The target is a DB domain-containing protein from Panagrolaimus, possibly a single domain of it. Its binding site is a largely hydrophobic patch of helices bordered by an acidic loop, and the binder is a helical minibinder of 68 residues.

Target sequence: MNSKDQQPESSPPPNSTIIKIGTNKPNEYYTDEDFVDAMNYASNKFQVCCNRTYVSEVCLNSVCRYGLDVDYMRSALVTKCDMENILQFEGFILCSKQNMDNYNCCRSFGISHECCFEYMSKHVRNEPIRNPDKFFSQCLDVLKAISYCPILHF

Starting binder: MSKSQLKEMIRQMLQIAESVSGDSEDSEEVKILKELKDLLEKIDNEEDKRKAKRLLSQLFKFIREKRR

The two are predicted to dock like this:
């Protein structure tokens, strides 16, 4: 198989880049860890994005990662994040989507069309993410999709 | 990664996979789904965690291939 580019045992020194060279996947050398590697890679991008917005450092360290337990995320969004601040809420939602469409994956969790369209689609409307009250009162189950759907693009 | 976090990942990825692949009967995918479901209730030690991560990676590959 061509996935054996013969580099797993010759891991380079810490400051070298082990990034895809002629492959499209950074985790080609660790097939048994592909999911975890994609999750960690995507989570790093999520966190970097949150750091560029108004999401506070305490908040971003707690919720701007994928693969989190939904109950933990729900609690952290209330206790460690100021989601009444529309700019922090907007930053969190936009960064979680990674400028990608997560609608169909969101629907696979049985989440309503309205919630998936509002918070998980690559809809170009600028306003859907300025409604934190709707999110927390009607669409909180979207947290399942936020935690797992964007990983699929990496 | 804690055992409970890994179980939650398995549950969520299984849900995505079953929804997305409802019509596809790839025998390898079906075996992976069954093994993950069985493992979900029995994860106990570090070897179980490694097996779960391996199966998750295989399922992840199948899901991504279907979305191409």
């Amino acid at each position: 198989m061509n996935s054996k580019d013969q580099q797993p045992e010759s891991s380079p020194p810490p400051n070298s880049t082990i990034i895809k060279i002629g492959t499209n996947k950074p985790n080609e050398y660790y097939t048994d860890e592909d999911f975890v590697d994609a999750m960690n890679y995507a989570s790093n991008k999520f966190q970097v994005c949150c750091n560029r917005t108004y999401v506070s450092e305490v908040c971003l360290n707690s919720v701007c990662r994928y693969g989190l337990d939904v109950d933990y995320m729900r609690s952290a969004l209330v206790t460690k994040c100021d989601m009444e601040n529309i700019l922090q809420f907007e930053g969190f939602i936009l960064c979680s989507k990674q400028n990608m469409d997560n609608y169909n994956c969101c629907r696979s969790f049985g989440i309503s069309h309205e919630c998936c369209f509002e918070y998980m689609s690559k809809h170009v409307r600028n306003e859907p993410i300025r409604n934190p009250d709707k999110f927390f009162s009607q669409c909180l189950d979207v947290l399942k999709a936020i935690s797992y759907c964007p990983i699929l693009h990496f | 990664m804690s055992k409970s976090q890994l179980k939650e990942m398995i549950r969520q990825m299984l849900q995505i996979a079953e929804s997305v692949s409802g019509d596809s009967e790839d025998s390898e995918e079906v075996k992976i789904l069954k093994e993950l479901k069985d493992l979900l209730e029995k994860i106990d030690n570090e070897e179980d965690k490694r097996k779960a991560k391996r199966l998750l990676s295989q399922l992840f590959k199948f899901i991504r291939e279907k979305r191409r």

Every structure and binding outcome here comes from computation rather than experiment. At the start, the binder's first helix lies against target Phe35, Phe109, Tyr148 and Leu152. Its third helix also meets Phe35 and Leu152, along with Asp32 and Asp34 in the target's loop. All mutations are in the binder, and each mutant is compared with the working design, the best one so far.

## Mutant 1

Is S57N predicted to bind better or worse than the starting design? Better. Binder Ser57 hydrogen-bonds to the backbone of target Asp32, Asp34 and Phe35. The longer asparagine keeps the Asp34 and Phe35 bonds and reaches Thr31 in place of Asp32. The pose also shifts, separating binder Glu8 from the like-charged target Asp69, and either change could help. S57N enters the working design.

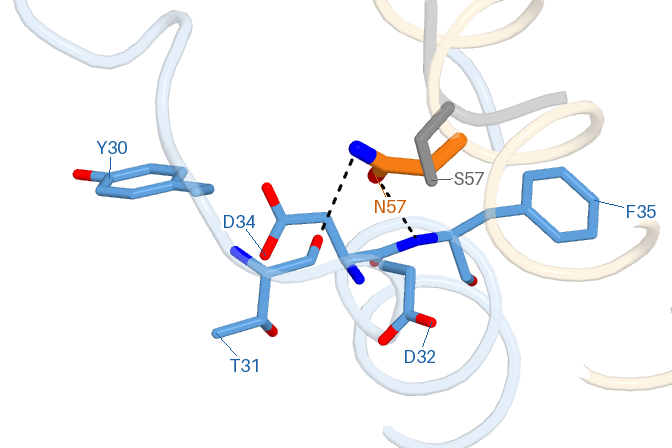
S57N, with the old binder laid onto the new pose, shows the old side chain in gray, the new in orange, and target residues including Thr31, Asp34 and Phe35 in blue. The close-ups each come from a single predicted structure, whose polar contacts are dashed; the discussion ignores those that don't recur across predictions.

## Mutant 2

Would L55I with K61N make binding worse or better? Far worse, by prediction, with no reliable pose. Binder Leu55 has no steady target contact, but Lys61 forms a salt bridge with target Asp34. Neutral asparagine cannot supply that charge, a plausible cost, though L55I may also contribute.

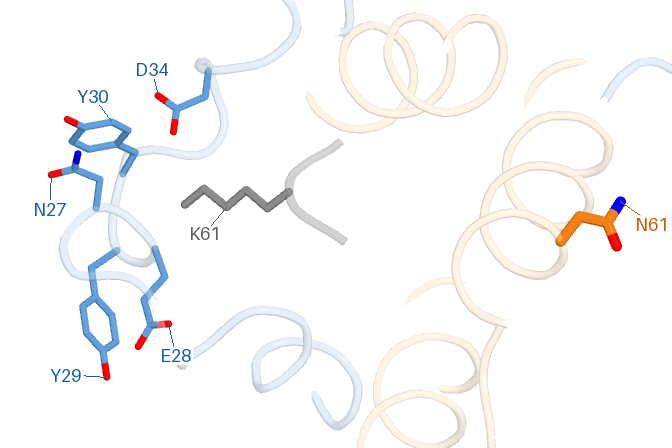
K61N is laid onto the earlier pose near target Tyr30 and Asp34.

## Mutant 3

Is M13I likely to reinforce the interaction? No, it is predicted to undermine it severely, leaving the binder's placement uncertain. Binder Met13 rests against target Phe35 and Leu152. Isoleucine is also hydrophobic, but it branches next to the backbone, which may fit this space poorly.

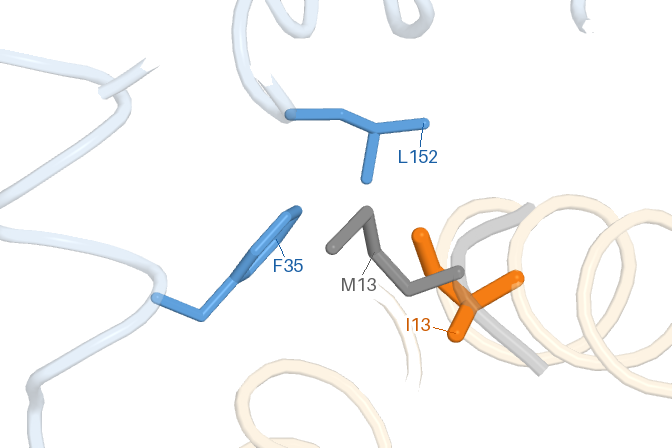
M13I is shown with target Phe35 and Leu152.

## Mutant 4

What is the predicted effect of M13L with S19P? Strongly negative, and no clear pose emerges. Leucine reshapes the side chain that meets target Phe35 and Leu152. Proline replaces a serine touching target Ser108 and can disturb a helix. The pairing leaves the cause unresolved.

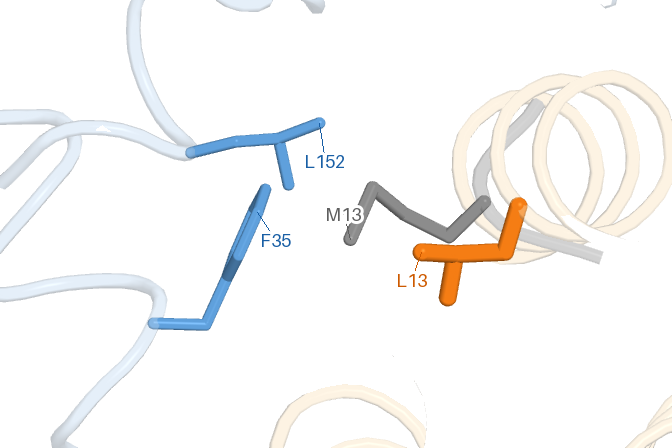
M13L is laid onto the earlier pose beside target Phe35 and Leu152.

## Mutant 5

Do Q12F, I16L and R67M together raise predicted binding? They don't; they lower it. In a shifted pose, binder Phe12 keeps glutamine's contacts with target Phe109 and Tyr148 and adds Phe35. Binder Leu16 retains Cys105 and Leu152 but loses Phe109, while Met67 adds Asn104 and Cys105 to its Leu152 contact. These exchanges do not readily explain the decline.

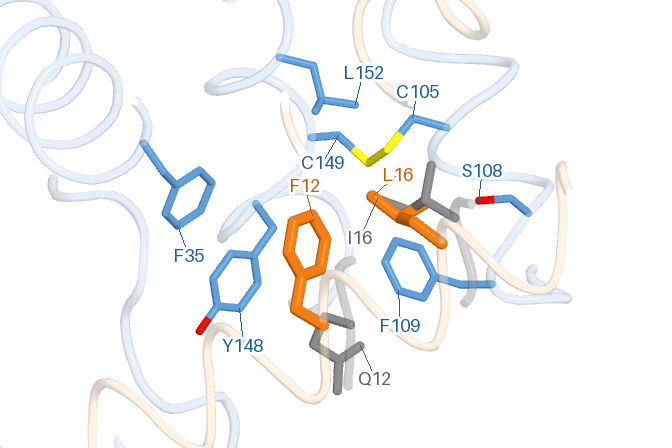
Q12F and I16L are shown with target Phe35, Cys105, Phe109, Tyr148 and Leu152.

## Mutant 6

Is Q12Y expected to bind better or worse than the working design? Worse; predicted binding drops. Binder Tyr12 still lies against target Phe109 and Tyr148, and it also reaches Lys144 as the pose shifts. Its hydroxyl may favor this polar edge over the hydrophobic center, but the contacts alone do not account for the loss.

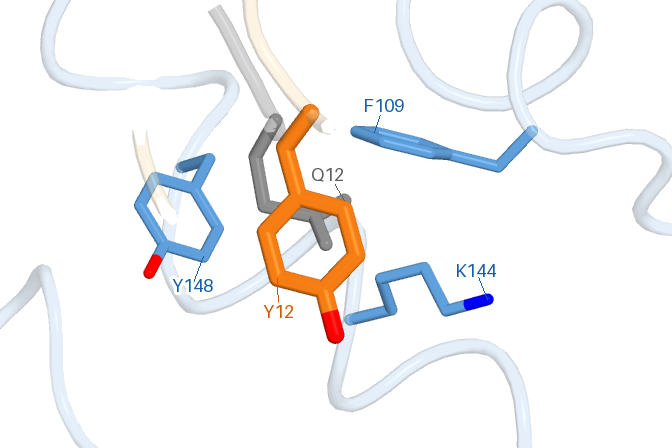
Q12Y is shown with target Phe109, Lys144 and Tyr148.

## Mutant 7

Would combining I32M, L36W and F60R weaken or strengthen binding? The prediction is a large weakening, without a dependable pose. Binder Phe60 nestles among target Asp34, Phe35, Ala38, Ile151 and Leu152, so arginine brings charge to a mostly nonpolar spot. On the second helix, binder Ile32 grazes target Ile21 and Leu36 touches target Ile18. Changing them, especially to bulky tryptophan, could also do harm.

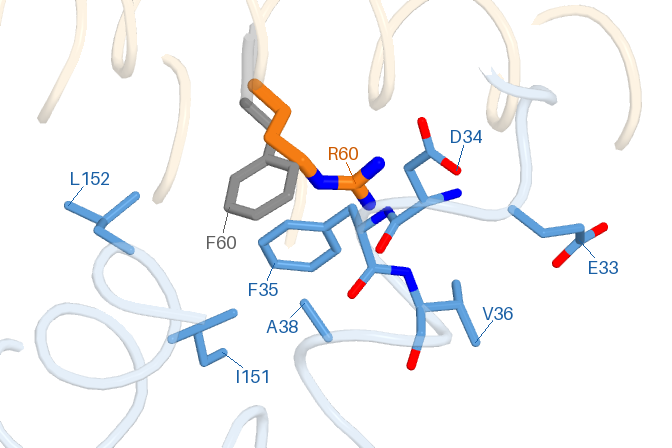
F60R is laid onto the earlier pose among target Asp34, Phe35, Ala38, Ile151 and Leu152.

## Mutant 8

Are I16L and S19P likely to reinforce the interaction? No, the computed interaction is badly undermined and the pose is unresolved. Binder Ile16 fits against target Cys105, Phe109 and Leu152, and Ser19 sits a helical turn away, by target Ser108. Altering both may unsettle this stretch, though neither is tested alone.

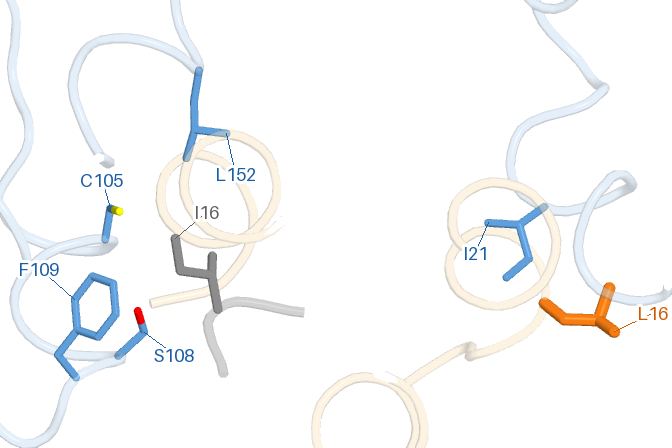
I16L is laid onto the earlier pose near target Cys105, Phe109 and Leu152.

## Mutant 9

How do Q12F and S19P affect modelled binding? Very negatively, with no convincing pose. A phenyl ring seems a reasonable partner for target Phe109 and Tyr148, while proline removes the serine next to target Ser108. Without a trustworthy structure, neither mutation can be singled out.

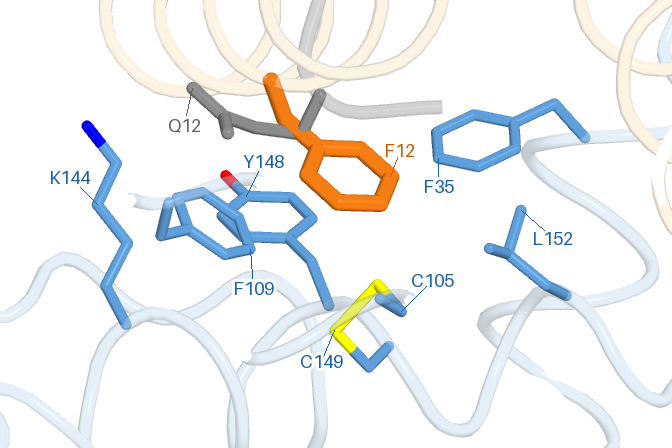
Q12F is shown with target Phe35, Phe109, Tyr148 and Leu152.

## Mutant 10

Does N57H with R67M raise binding? It doesn't; predicted binding falls sharply and the binder finds no settled position. Histidine's ring may be unable to reproduce the bonds from binder Asn57 to the backbone of target Thr31, Asp34 and Phe35. R67M also removes a charge beside target Leu152, so the blame may be shared.

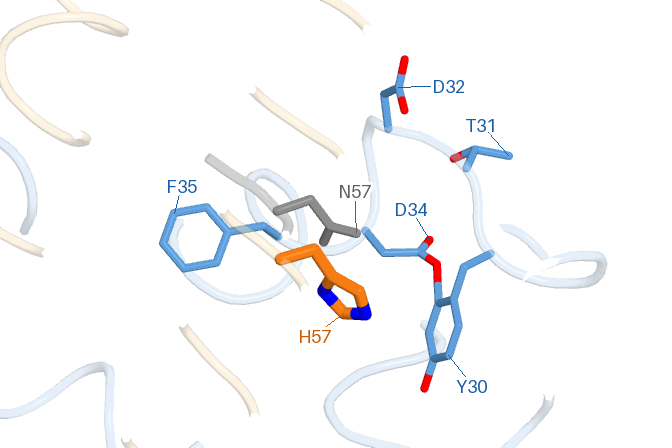
N57H is shown with target Thr31, Asp32, Asp34 and Phe35.

## Mutant 11

With Q12F, S19P and R64K, does the binder fare better or worse? Better; predicted binding improves. The pose shifts, and binder Phe12 extends beyond target Phe109 and Tyr148 to Phe35, Cys105, Cys149 and Leu152, a nonpolar pocket suited to its ring. Binder Pro19 has no steady target contact, and Gln15 now hydrogen-bonds to target Ser108.

Binder Arg64 only brushes target Leu152 and Phe154, whereas Lys64 hydrogen-bonds to the backbone of target Asp32 and Phe154. R64K is the sole difference from mutant 9, so it makes this combination work, perhaps by favoring the new pose. All three mutations are carried forward.

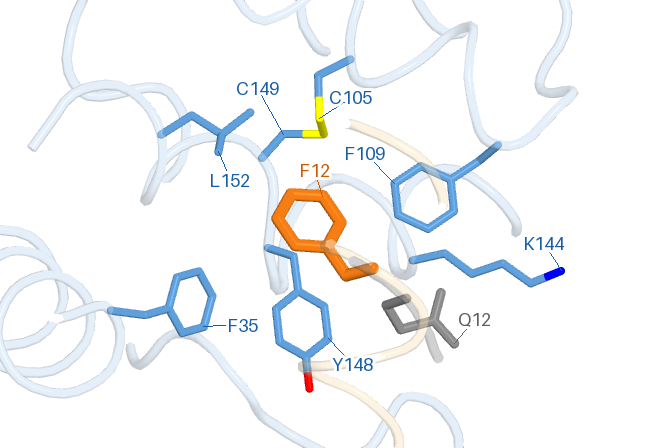
Q12F is shown among target Phe35, Cys105, Phe109, Tyr148, Cys149 and Leu152.

## Mutant 12

Would R11K with Q15E help or hurt? It is predicted to hurt greatly, and no firm pose remains. Binder Arg11 has no steady target contact, but Gln15 bonds to both the side chain and backbone of target Ser108 and leans on Phe109. Glutamate loses the amide's hydrogen-bond donor and adds negative charge, making it the likelier cause.

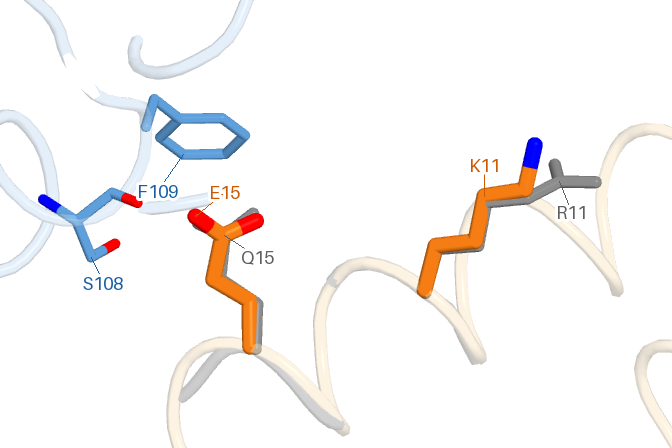
Q15E and R11K are laid onto the earlier pose, with target Ser108 and Phe109.

## Mutant 13

Are M13L and V20I likely to reinforce the interaction? Yes, the prediction improves. Binder Leu13 touches target Phe35 just as methionine does, and neither residue at binder position 20 has a steady target contact. The contacts therefore leave the gain unexplained, although better packing within the binder is possible. Given mutant 4, the value of M13L seems to depend on its surroundings. Both mutations join the working design.

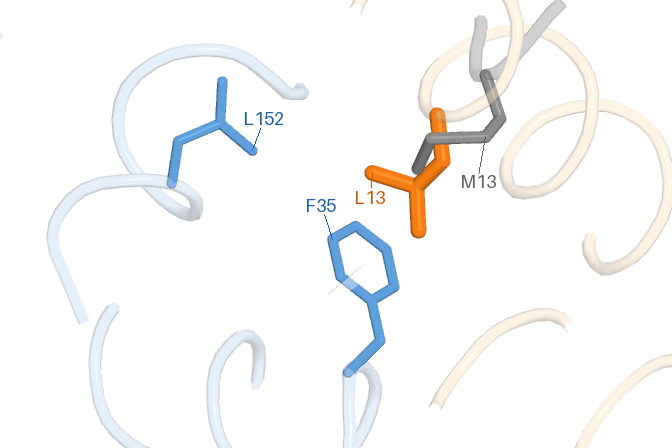
M13L is shown with target Phe35 and Leu152.

## Mutant 14

What is the expected effect of I16R, R54E and F60Y? Strongly negative. Binder Arg16 keeps the contacts with target Cys105 and Leu152 and gains a hydrogen bond to Ser108, although binder Gln15 stops nestling against that serine. Binder Tyr60 keeps phenylalanine's neighbors, and position 54 stays clear of the target. So little change hardly explains the drop, but burying a charge and a hydroxyl against nonpolar surface may be costly.

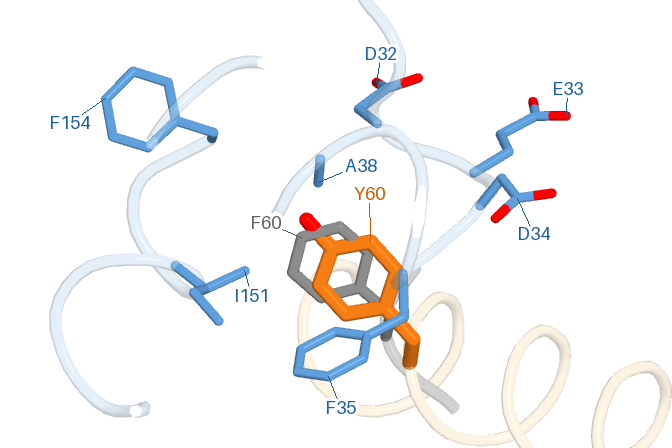
F60Y is shown with target Glu33, Asp34, Phe35 and Ala38.

## Mutant 15

Do I16S and K64M raise predicted binding? They don't; they lower it greatly and leave the pose in doubt. Small, polar serine gives up much of binder Ile16's hydrophobic surface against target Cys105 and Leu152. Binder Lys64 by now only grazes target Asp32, Glu33, Leu152 and Phe154, but methionine removes its charge near the acidic loop. Either loss could matter.

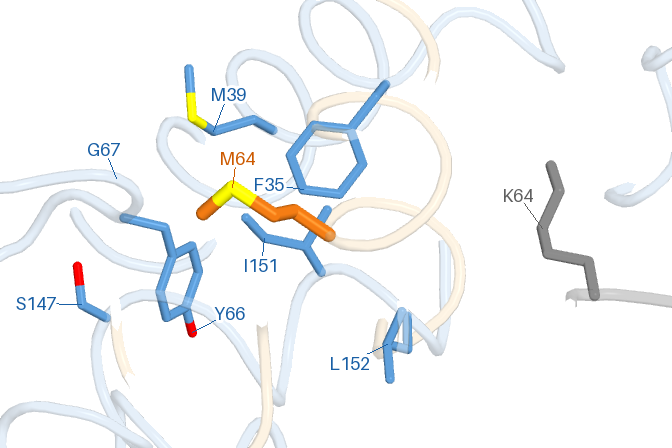
K64M is laid onto the earlier pose, with target Phe35, Ile151 and Leu152.

## Mutant 16

Does F60V bind better or worse in the model? Much worse, with no credible pose. Binder Phe60 spans target Glu33, Asp34, Phe35, Ala38 and Leu152. Valine is nonpolar but probably too short to bridge them, and this lone mutation suggests that hydrophobicity is not enough here.

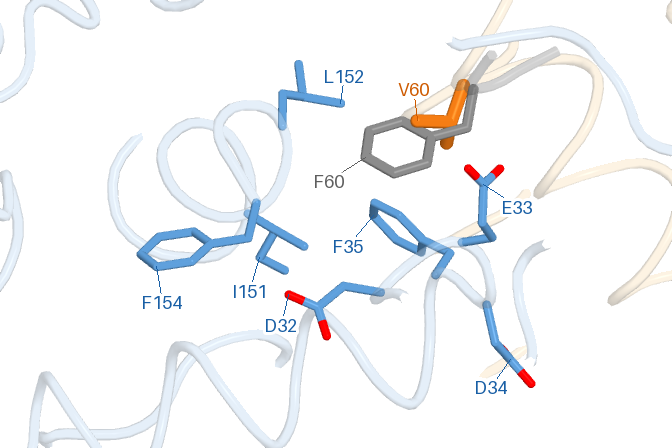
F60V is shown with target Glu33, Asp34, Phe35 and Leu152.

## Mutant 17

Would F12L with R54L make binding worse or better? Far worse, as computed, with the binder's position undetermined. Binder Arg54 has no steady target contact, so suspicion falls on position 12. Leucine probably cannot fill the pocket between target Phe35, Phe109 and Tyr148 as the flat ring does, though it is not tested alone.

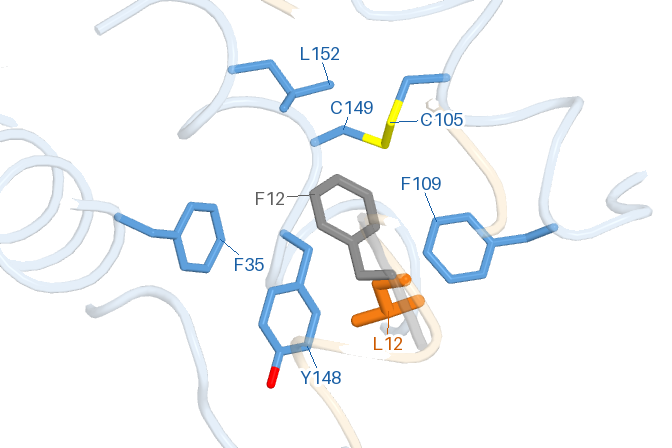
F12L is laid onto the earlier pose among target Phe35, Phe109, Tyr148 and Leu152.

## Mutant 18

Are N57W, K61V and I63G likely to reinforce the interaction? No, they are predicted to undermine it heavily, and no reliable pose is found. Bulky tryptophan replaces the binder asparagine that bonds to target Asp34 and the Phe35 backbone. Valine removes a positive charge beside target Glu33. Binder Ile63 only skims target Leu152, but glycine may loosen the third helix. Any of these could contribute.

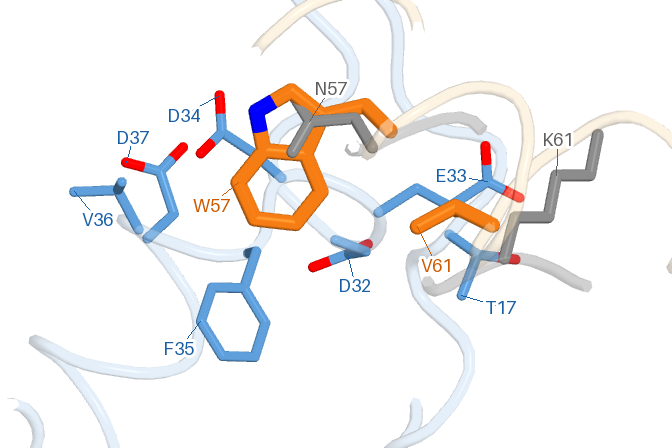
N57W and K61V are laid onto the earlier pose near target Glu33, Asp34 and Phe35.

## What the target wants

The best design overall is mutant 13, which carries Q12F, M13L, S19P, V20I, S57N and R64K. It is predicted to bind far better than the start, with a confidently modelled interface.

Final binder: MSKSQLKEMIRFLLQIAEPISGDSEDSEEVKILKELKDLLEKIDNEEDKRKAKRLLNQLFKFIKEKRR

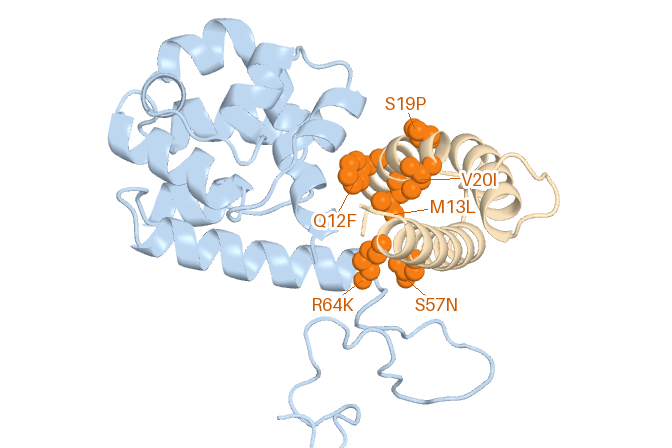
The final complex is shown with the target in pale blue, the binder in pale orange, and side chains that differ from the start as orange spheres.

The predictions favor a hydrophobic core built on binder Phe12, in the pocket lined by target Phe35, Phe109 and Tyr148, and binder Phe60, between target Phe35 and Leu152. Nonpolar binder residues Met9, Leu13, Ile16 and Leu56 complete it. At the rim, they favor neutral amides, with binder Gln15 bonding to target Ser108 and binder Asn57 to target Asp34 and Phe35. They also favor lysines at binder positions 61 and 64, near the acidic loop.

The predictions disfavor valine at 60, isoleucine at 13 and tyrosine at 12, each tested alone. Combined mutations also suggest avoiding charged or polar groups at 16 and 60, a smaller residue in place of Phe12, an acid at 15 and rings at 57. Context matters throughout, since Phe12 and Pro19 are favored only in designs that also carry Lys64.